# Nanobody replacements against a Lachnospiraceae DUF3237 domain-containing protein

Target sequence: MNTQLSNLNDSLVSGTEILTIDVLLKEFNEVKGHKGEALMILFDGYCHSEIFDGVILNGGVDTQRQDAGSNLRTLSARYILQGKDFEGKECCIFIENNGTSDGGRFTTTPKILTDSEALKELEDTDLVGSISSTDEEGHIQIHICVK

Starting nanobody: QVQLVESGGGLVQPGGSLRLSCAASGFDFNPYHFPYMGWFRQAPGQGLEAVAAIKLFGGKTYYADSVKGRFTISRDNSKNTLYLQMNSLRAEDTAVYYCAASNRVGDFIPGDVNYWGQGTLVTVSS

The predicted pose of the binder on its target:
């Protein structure tokens, strides 16, 4: 059990998964318009990672869009986690995860804002995100790794 | 890579039943990536016809009028497998059946499909 980190930089090695977000899908709301389509995926969830432990506050949503006649689909997932950093201090993390796809899997680039002094370097860290399923329906994981 | 492989086709007499399977590999049945999966068919000399579709989140199903009450689409996410149970088969059900996955919303049409299976032949004949 890793009970103490003295510095976030020890974890900011390229390829390291620093946050694992457990996302619980709630609702898929969609519209196919005349100039394109939109999908809003509502979710809750939690994060139990070495650097941070918390829950997703109400309002987590992924907004996806695709214009008519385009094969480019975009997503923008926005959510706030509330919990404790690795120093045990209460904090919030805002994550905006943007991505695109031209018919396949999304490639995503998370951006982070936080009021945690211990986690503040995440605001300036280049990150990459990926998505996997679990064996439980409606439960996916988002893996946020240092680029 | 994503691969969809159908099985369960064959020759059957009118009134009989078949169950088609579509095994997915290279992805999981994740509604975040593919909100819809389903089945299309193509009879000899005809275009593609949507047969049945299912939303991977929530499981809502859709059927062509010609198969309602006779066909049932389902899935087993733990096995990454989509199914089509076909009962009370008729000669006009003869076709190659294709499994499909789509990240588009709305109508389940061929132009929206991201991945196709290779197809499995169903022949309904006495």
């Amino acid at each position: 059990m890793n009970t103490q980190l003295s510095n976030l930089n020890d974890s900011l090695v390229s390829g390291t998964e620093i946050l694992t977000i457990d996302v619980l899908l709630k609702e898929f709301n969609e519209v196919k318009g005349h100039k394109g389509e939109a999908l809003m995926i509502l979710f809750d969830g939690y994060c139990h990672s070495e650097i941070f432990d918390g829950v997703i506050l109400n309002g987590g949503v992924d907004t996806q869009r695709q214009d008519a006649g385009s094969n480019l689909r975009t997503l923008s997932a926005r959510y706030i986690l509330q919990g404790k950093d690795f120093e045990g201090k209460e904090c919030c993390i805002f994550i905006e995860n943007n991505g695109t796809s031209d018919g396949g899997r999304f490639t995503t680039t998370p951006k982070i804002l936080t009021d945690s002094e211990a986690l503040k370097e995440l605001e300036d860290t280049d990150l990459v995100g990926s998505i996997s399923s679990t064996d439980e329906e409606g439960h996916i994981q988002i893996h946020i790794c240092v680029k | 890579q994503v691969q969809l492989v159908e099985s369960g086709g064959g020759l059957v007499q009118p009134g009989g039943s078949l169950r088609l399977s579509c095994a997915a590999s290279g992805f999981d049945f994740n509604p975040y990536h593919f909100p819809y999966m389903g089945w299309f068919r193509q009879a000899p000399g005809q275009g593609l016809e949507a047969v049945a579709a299912i939303k991977l989140f929530g499981g809502k199903t859709y059927y062509a009028d010609s198969v309602k009450g006779r066909f049932t689409i389902s899935r087993d996410n733990s096995k990454n497998t989509l199914y089509l149970q076909m009962n009370s088969l008729r000669a006009e059900d003869t076709a190659v059946y294709y499994c499909a996955a789509s990240n588009r919303v709305g109508d389940f049409i061929p132009g929206d499909v991201n991945y196709w299976g290779q197809g499995t032949l169903v022949t309904v004949s006495s």

The site lay mostly on the target's strands. Binder CDR1 and CDR2 met a hydrophobic patch that included target Leu25, Phe28, Ile41, Ile131 and Ile140, while CDR3 faced the charged target residues Glu30, Lys32, Glu37 and Arg73. Numbering is sequential along each chain and follows no antibody scheme. All structures were predicted, and the binding outcomes were computed from them rather than measured.

Each candidate carried replacements in the binder and was compared with the parent sequence, the best design up to that point.

## Tyrosine 32 to glutamate

Binder Tyr32 lay against target Ile41, Leu75, Ile131 and Ile140 and hydrogen-bonded to Asp62. In predicted binding, glutamate was a step backward. No reliable pose emerged, probably because a carboxylate suited neither the hydrophobic pocket nor its aspartate.

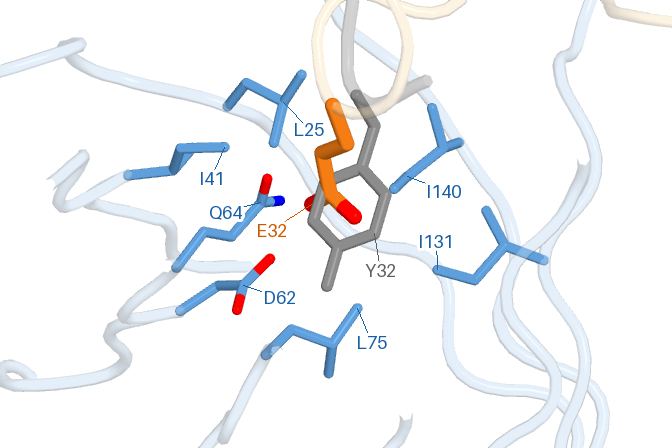
Tyrosine 32 (gray) to glutamate (orange), with target residues in blue, including Ile41, Asp62 and Ile131. Here and below, any dashes link polar atoms that lie close in one sampled model; a bond that most other predictions lack is treated as absent in the text.

## Phenylalanine 27 to valine

Binder Phe27, in CDR1, made no lasting target contact. With valine, the candidate was predicted to bind much like the parent sequence, which was retained. Valine also stayed off the target, which may explain the tolerance.

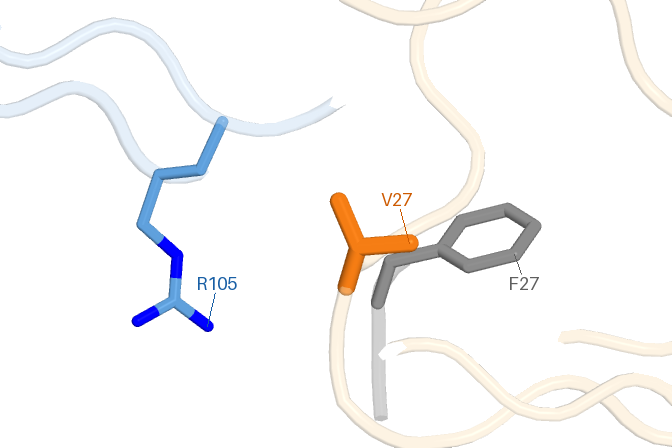
Phenylalanine 27 to valine, with target Arg105.

## Phenylalanine 27 to asparagine, arginine 104 to threonine

Unlike Phe27, binder Arg104 in CDR3 engaged the target, touching Gln66 and forming a salt bridge with Glu37, though close to the positive Lys32 and Arg73. The candidate was expected to bind less readily. Its placement was uncertain, and the missing salt bridge was a plausible but unisolated cause.

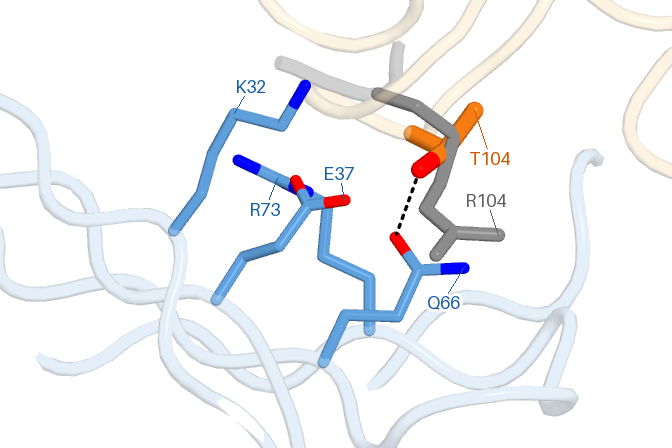
Arginine 104 to threonine, with target Lys32, Glu37, Gln66 and Arg73.

## Tyrosine 36 to phenylalanine, phenylalanine 57 to serine

Binder Tyr36 (CDR1) hydrogen-bonded to target Glu30, and binder Phe57 (CDR2) covered target Leu25, Lys26, Phe28 and Gly138. Had this pair been adopted, the predicted hold would have been far weaker. No dependable pose was found, and losing the hydroxyl, the aromatic cover or both could have been responsible.

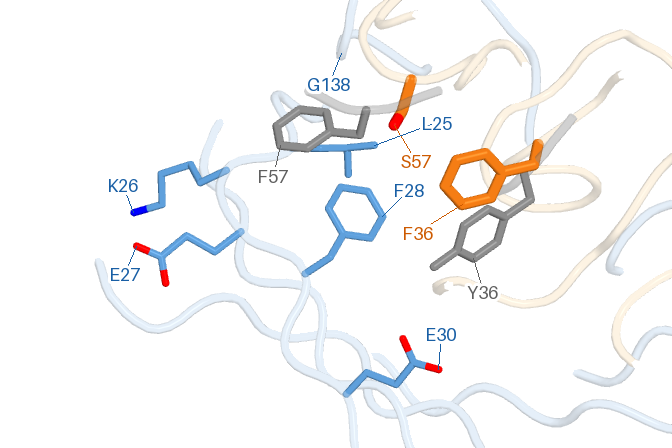
Tyrosine 36 to phenylalanine and phenylalanine 57 to serine, with target Leu25, Phe28 and Glu30.

## Phenylalanine 57 to methionine, asparagine 103 to tyrosine

Binder Phe57 rested on the hydrophobic patch, while Asn103 in CDR3 only grazed target Glu37, Arg73, Ser101 and Gly103. As modelled, the replacements appeared to impair binding severely. The pose was unresolved, perhaps because methionine lacked a flat ring or tyrosine crowded CDR3.

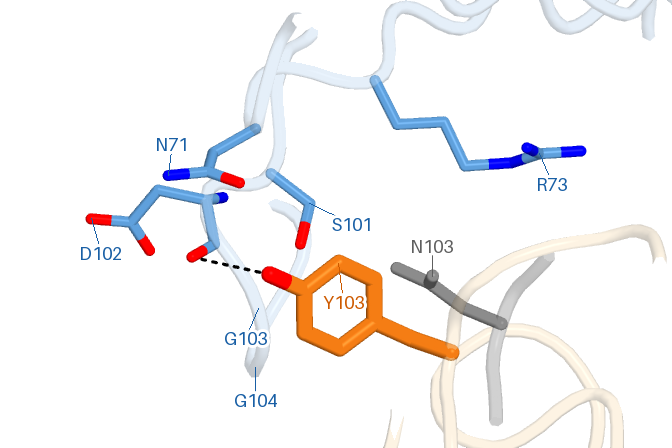
Asparagine 103 to tyrosine, with target Arg73, Ser101 and Gly103.

## Asparagine 30 to lysine, arginine 104 to tyrosine

Binder Asn30 (CDR1) hydrogen-bonded to target Ser133, and binder Arg104 paired with target Glu37. For predicted binding, this was a large step backward. The candidate found no convincing placement, possibly because both polar pairings were disturbed.

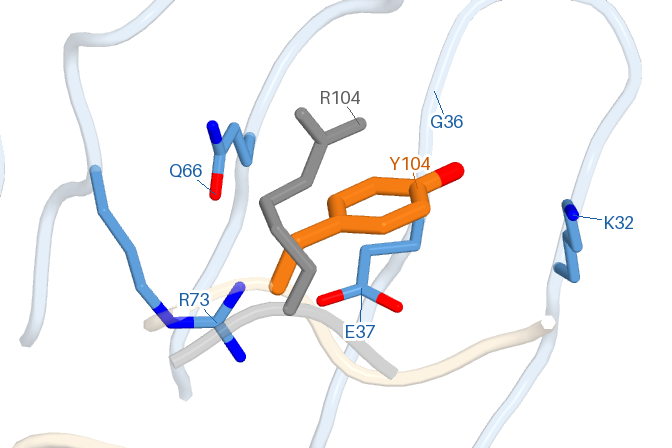
Arginine 104 to tyrosine, with target Lys32, Glu37 and Arg73.

## Tyrosine 32 to arginine

Binder Tyr32 occupied the pocket around target Asp62. With arginine there, binding was predicted to be much looser, and no trustworthy pose resulted. Burying a charge among isoleucines probably cost more than pairing with the aspartate could repay.

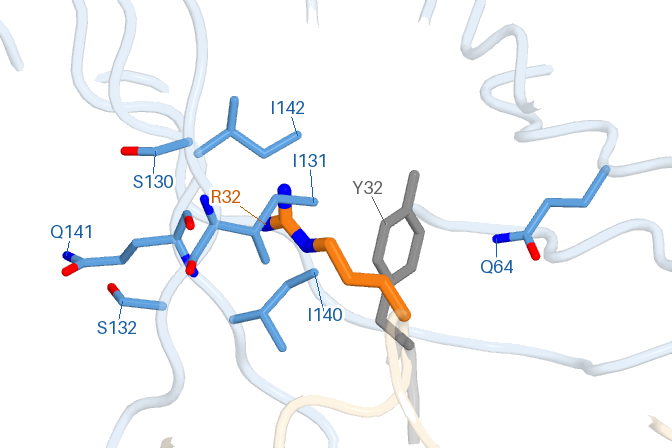
Tyrosine 32 to arginine, laid onto the earlier design's pose, with target Gln64, Ile131 and Ile140.

## Arginine 104 to tryptophan

Binder Arg104, the partner of target Glu37 and Gln66, was replaced alone. The candidate was expected to bind less readily. Its pose was uncertain, but the result suggested that arginine's salt bridge outweighed nearby repulsion, or that the bulky ring fitted poorly.

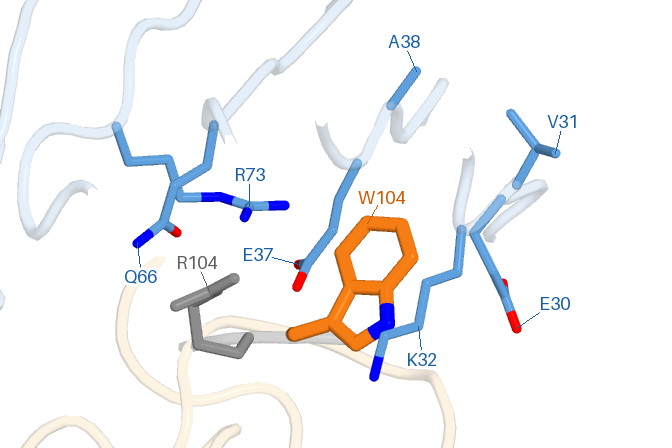
Arginine 104 to tryptophan, with target Lys32, Glu37, Gln66 and Arg73.

## Tyrosine 32 to phenylalanine, phenylalanine 57 to leucine

Binder Tyr32 bonded to target Asp62, and binder Phe57 lay over target Leu25 and Phe28. Adopting these replacements would have weakened the predicted hold. No clear pose emerged. Both side chains remained hydrophobic, so the hydroxyl at 32 or the ring at 57 probably mattered.

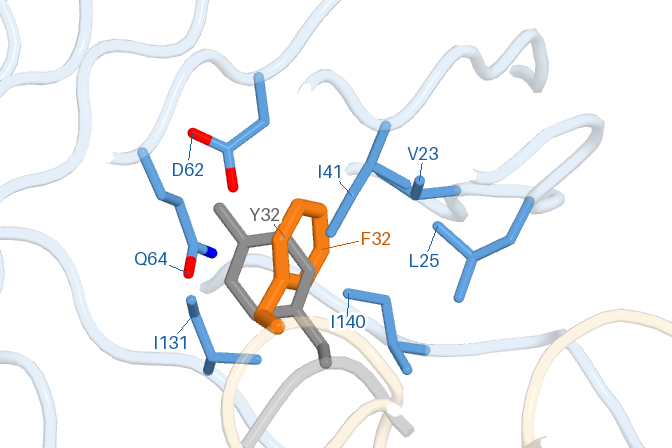
Tyrosine 32 to phenylalanine, with target Ile41, Asp62 and Ile140.

## Tyrosine 32 to threonine, aspartate 107 to glutamate

Binder Tyr32 filled its pocket, whereas Asp107 in CDR3 had no persistent target contact. The modelled pair appeared to enhance binding, and the candidate became the parent sequence.

Binder Thr32 touched target Leu25 and Ile41 and made a backbone hydrogen bond with Gln64. CDR1 rearranged its contacts: binder Asn30, Pro31 and His33 reached target Ile131, Ile140 and Phe106 respectively, while some contacts with target Ser133 and Phe28 lapsed. Binder Glu107 gained no steady partner. The repacking may have helped, but neither replacement was tested alone.

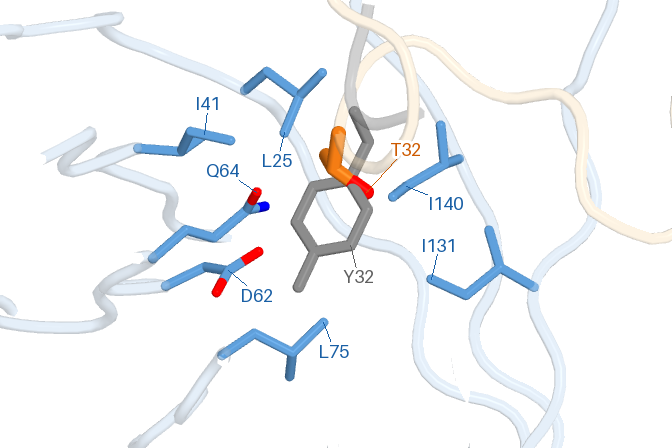
Tyrosine 32 to threonine, with target Leu25, Ile41, Asp62 and Gln64.

## Proline 31 to alanine, valine 105 to isoleucine

Binder Pro31 (CDR1) touched target Leu25 and Ile140. Binder Val105 (CDR3) lay along target Glu30, Lys32 and Glu37, with backbone hydrogen bonds to Lys32 and Glu37. In computed binding, the candidate fell far behind the parent sequence. It could not be placed reliably, perhaps because alanine loosened CDR1 or isoleucine overfilled a snug space.

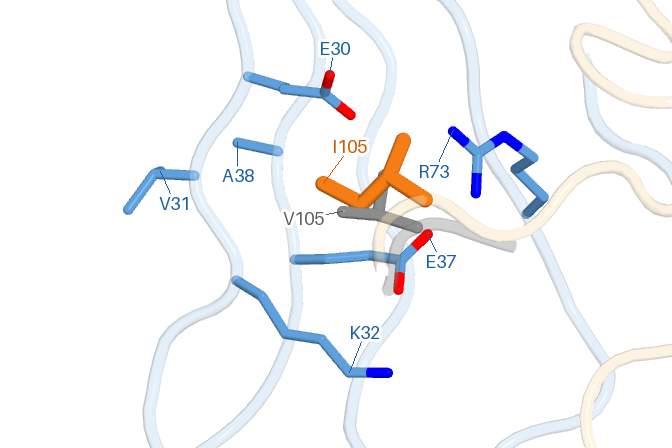
Valine 105 to isoleucine, with target Glu30, Lys32 and Glu37.

## Histidine 33 to asparagine, proline 35 to leucine

In CDR1, binder His33 touched target Phe106 and Ile131, and binder Pro35 touched target Phe28. This candidate was predicted to bind more tightly, and both replacements were carried forward.

Binder Asn33 merely brushed target Gly104 and Phe106, but binder Leu35 reached target Leu39 as well as Phe28. Binder Pro31 traded target Ile140 for Phe28. Leucine's longer hydrophobic reach was a plausible reason, although its share could not be separated from that of asparagine.

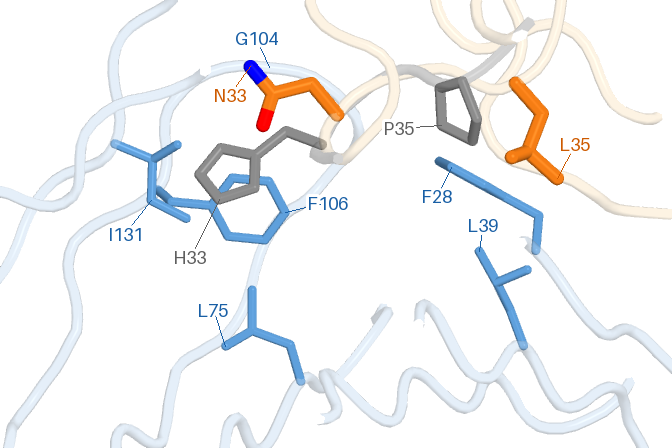
Histidine 33 to asparagine and proline 35 to leucine, with target Phe28, Leu39 and Phe106.

## Threonine 32 to tyrosine

Binder Thr32 contacted target Leu25, Ile41 and Gln64. With tyrosine restored, the target was expected to be held more tightly, and this became the parent sequence.

Tyrosine spanned target Leu25, Ile41, Phe106, Ile131 and Ile140 and again hydrogen-bonded to Asp62. Uncharged threonine had apparently been acceptable, but in this version of the loop tyrosine seemed to fill the pocket better.

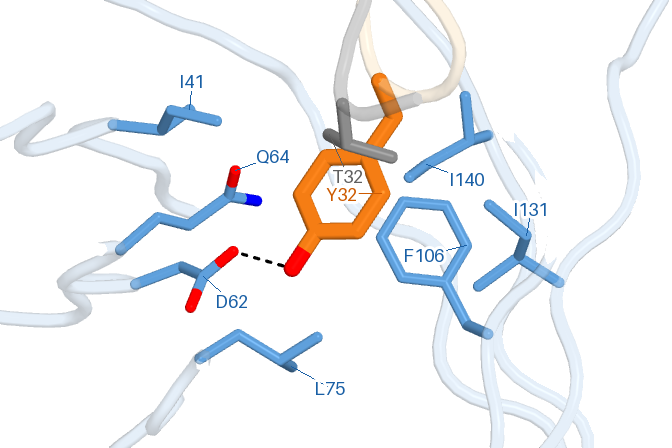
Threonine 32 to tyrosine, with target Ile41, Asp62, Phe106 and Ile140.

## Proline 31 to leucine, valine 105 to asparagine

Binder Pro31 rested on target Leu25 and Phe28, and binder Val105 on target Glu30, Lys32, Glu37 and Leu39. The candidate was predicted to bind far less readily.

The pose shifted, leaving binder Leu31 against target Ser132 and Ser133, and binder Asn105 with only target Glu30. Binder Tyr32 lost target Ile41 and Asp62, suggesting that one or both original residues had helped keep it seated.

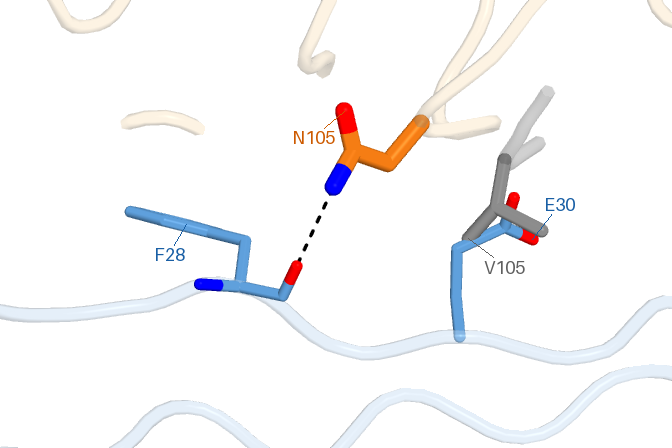
Valine 105 to asparagine, with the old binder laid onto the new pose beside target Phe28 and Glu30.

## Aspartate 28 to proline, asparagine 114 to histidine

Binder Asp28 (CDR1) hydrogen-bonded to the backbone and side chain of target Ser133, while Asn114 in CDR3 had no stable partner. In the model, the pair appeared to impair binding greatly. Proline touched the serine without bonding, and histidine met target Gly103. The lost hydrogen bonds were a likely cause, despite a new one between binder Asn77 and target Glu137.

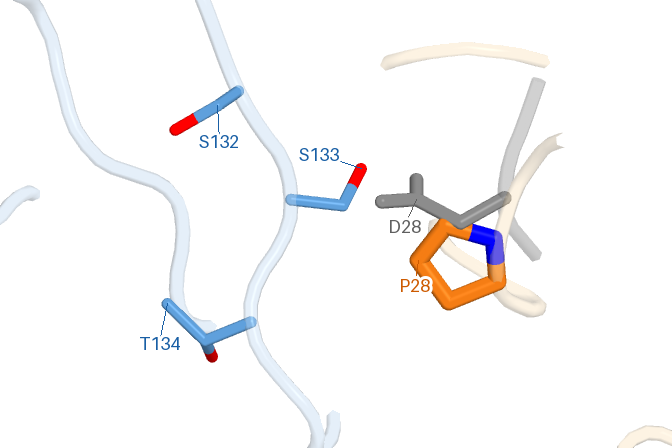
Aspartate 28 to proline, with target Ser132, Ser133 and Thr134.

## Arginine 104 to glutamine, valine 105 to asparagine

Binder Arg104 and Val105 both held target Glu37, by a salt bridge and a backbone hydrogen bond respectively. In predicted binding, the pair was a major setback. No credible pose remained, plausibly because charge and nonpolar packing were removed together.

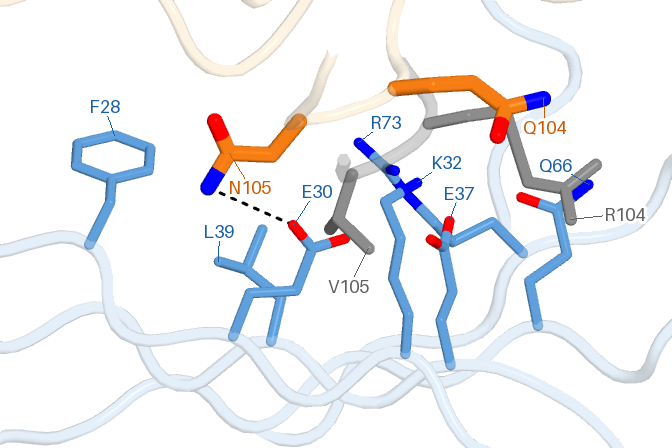
Arginine 104 to glutamine and valine 105 to asparagine, with target Glu30, Glu37 and Leu39.

## Phenylalanine 57 to tyrosine

Binder Phe57 covered target Leu25, Lys26 and Phe28. With tyrosine, predicted binding was looser. The ring kept those contacts and added hydrogen bonds to the backbone of target Leu25 and Lys26. However, binder Tyr32 lost target Phe106, and binder Phe34 lost target Gly103 and Gly104, so accommodating the hydroxyl may have disturbed CDR1.

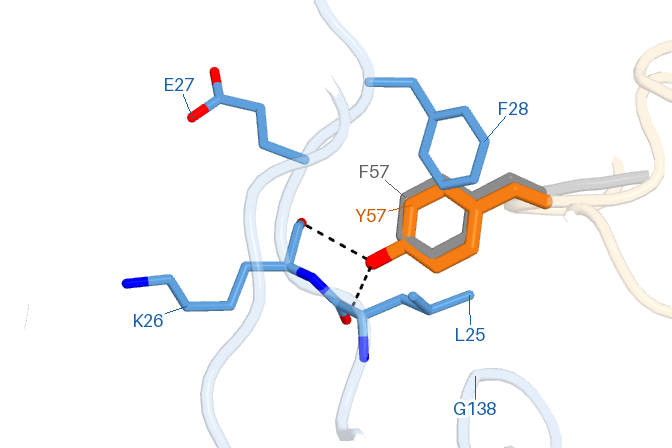
Phenylalanine 57 to tyrosine, with target Leu25, Lys26 and Phe28.

## Aspartate 28 to leucine, asparagine 30 to histidine

Binder Asp28 and Asn30 both hydrogen-bonded to target Ser133, and the asparagine also touched target Ile140. The candidate was expected to bind less readily. Leucine scarcely reached the serine and histidine leaned on it without bonding, suggesting that this edge preferred short polar partners.

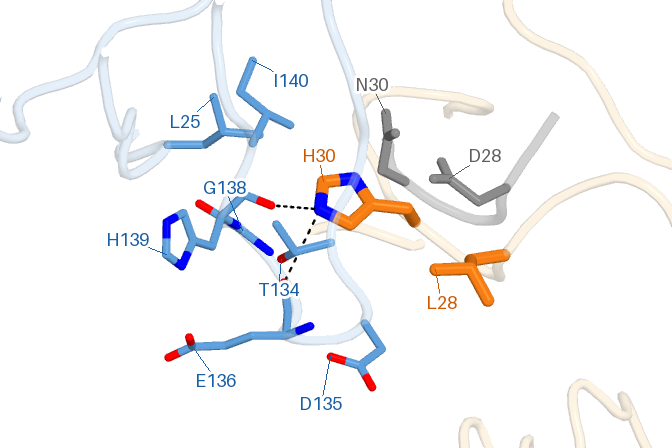
Aspartate 28 to leucine and asparagine 30 to histidine, with target Thr134, Gly138 and Ile140.

## The final design and what the predictions favored

Best design overall: QVQLVESGGGLVQPGGSLRLSCAASGFDFNPYNFLYMGWFRQAPGQGLEAVAAIKLFGGKTYYADSVKGRFTISRDNSKNTLYLQMNSLRAEDTAVYYCAASNRVGEFIPGDVNYWGQGTLVTVSS

It carried histidine 33 to asparagine, proline 35 to leucine and aspartate 107 to glutamate. Its predicted binding was far better than that of the starting nanobody, with moderate confidence in the interface.

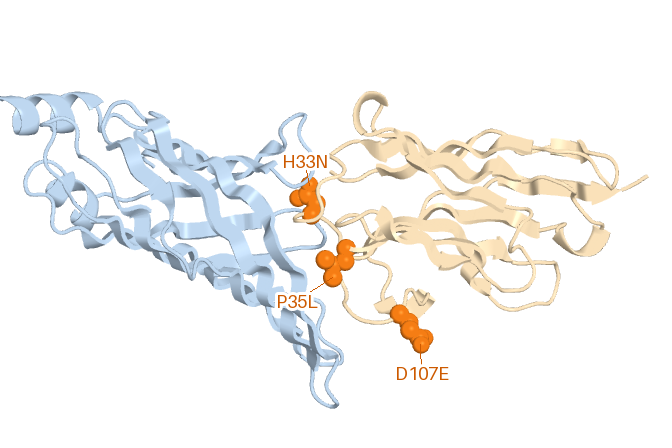
The final complex, with the target pale blue, the binder pale orange and side chains that differ from the start as orange spheres.

On the hydrophobic patch, the predictions favored tyrosine at binder position 32, filling the pocket and bonding to target Asp62, and phenylalanine at 57 over target Leu25 and Phe28. Binder Pro31 and Leu35 extended this nonpolar cover, though leucine was only tested together with Asn33. At the edge, the short polar side chains of binder Asp28 and Asn30 suited target Ser133.

On the charged side, the predictions favored binder Arg104 against target Glu37, with compact, nonpolar Val105 next to it in CDR3. Binder Lys55, Arg75 and Asp112 formed salt bridges with target Glu30, Glu137 and Lys32 respectively, but were never varied. The contacts did not explain any contribution from binder Glu107.

The predictions argued against a charge at binder position 32, tyrosine at 57 and tryptophan at 104. Every candidate that replaced binder Asp28, Asn30, Pro31, Phe57, Arg104 or Val105 fared worse, although most of that evidence came from paired replacements.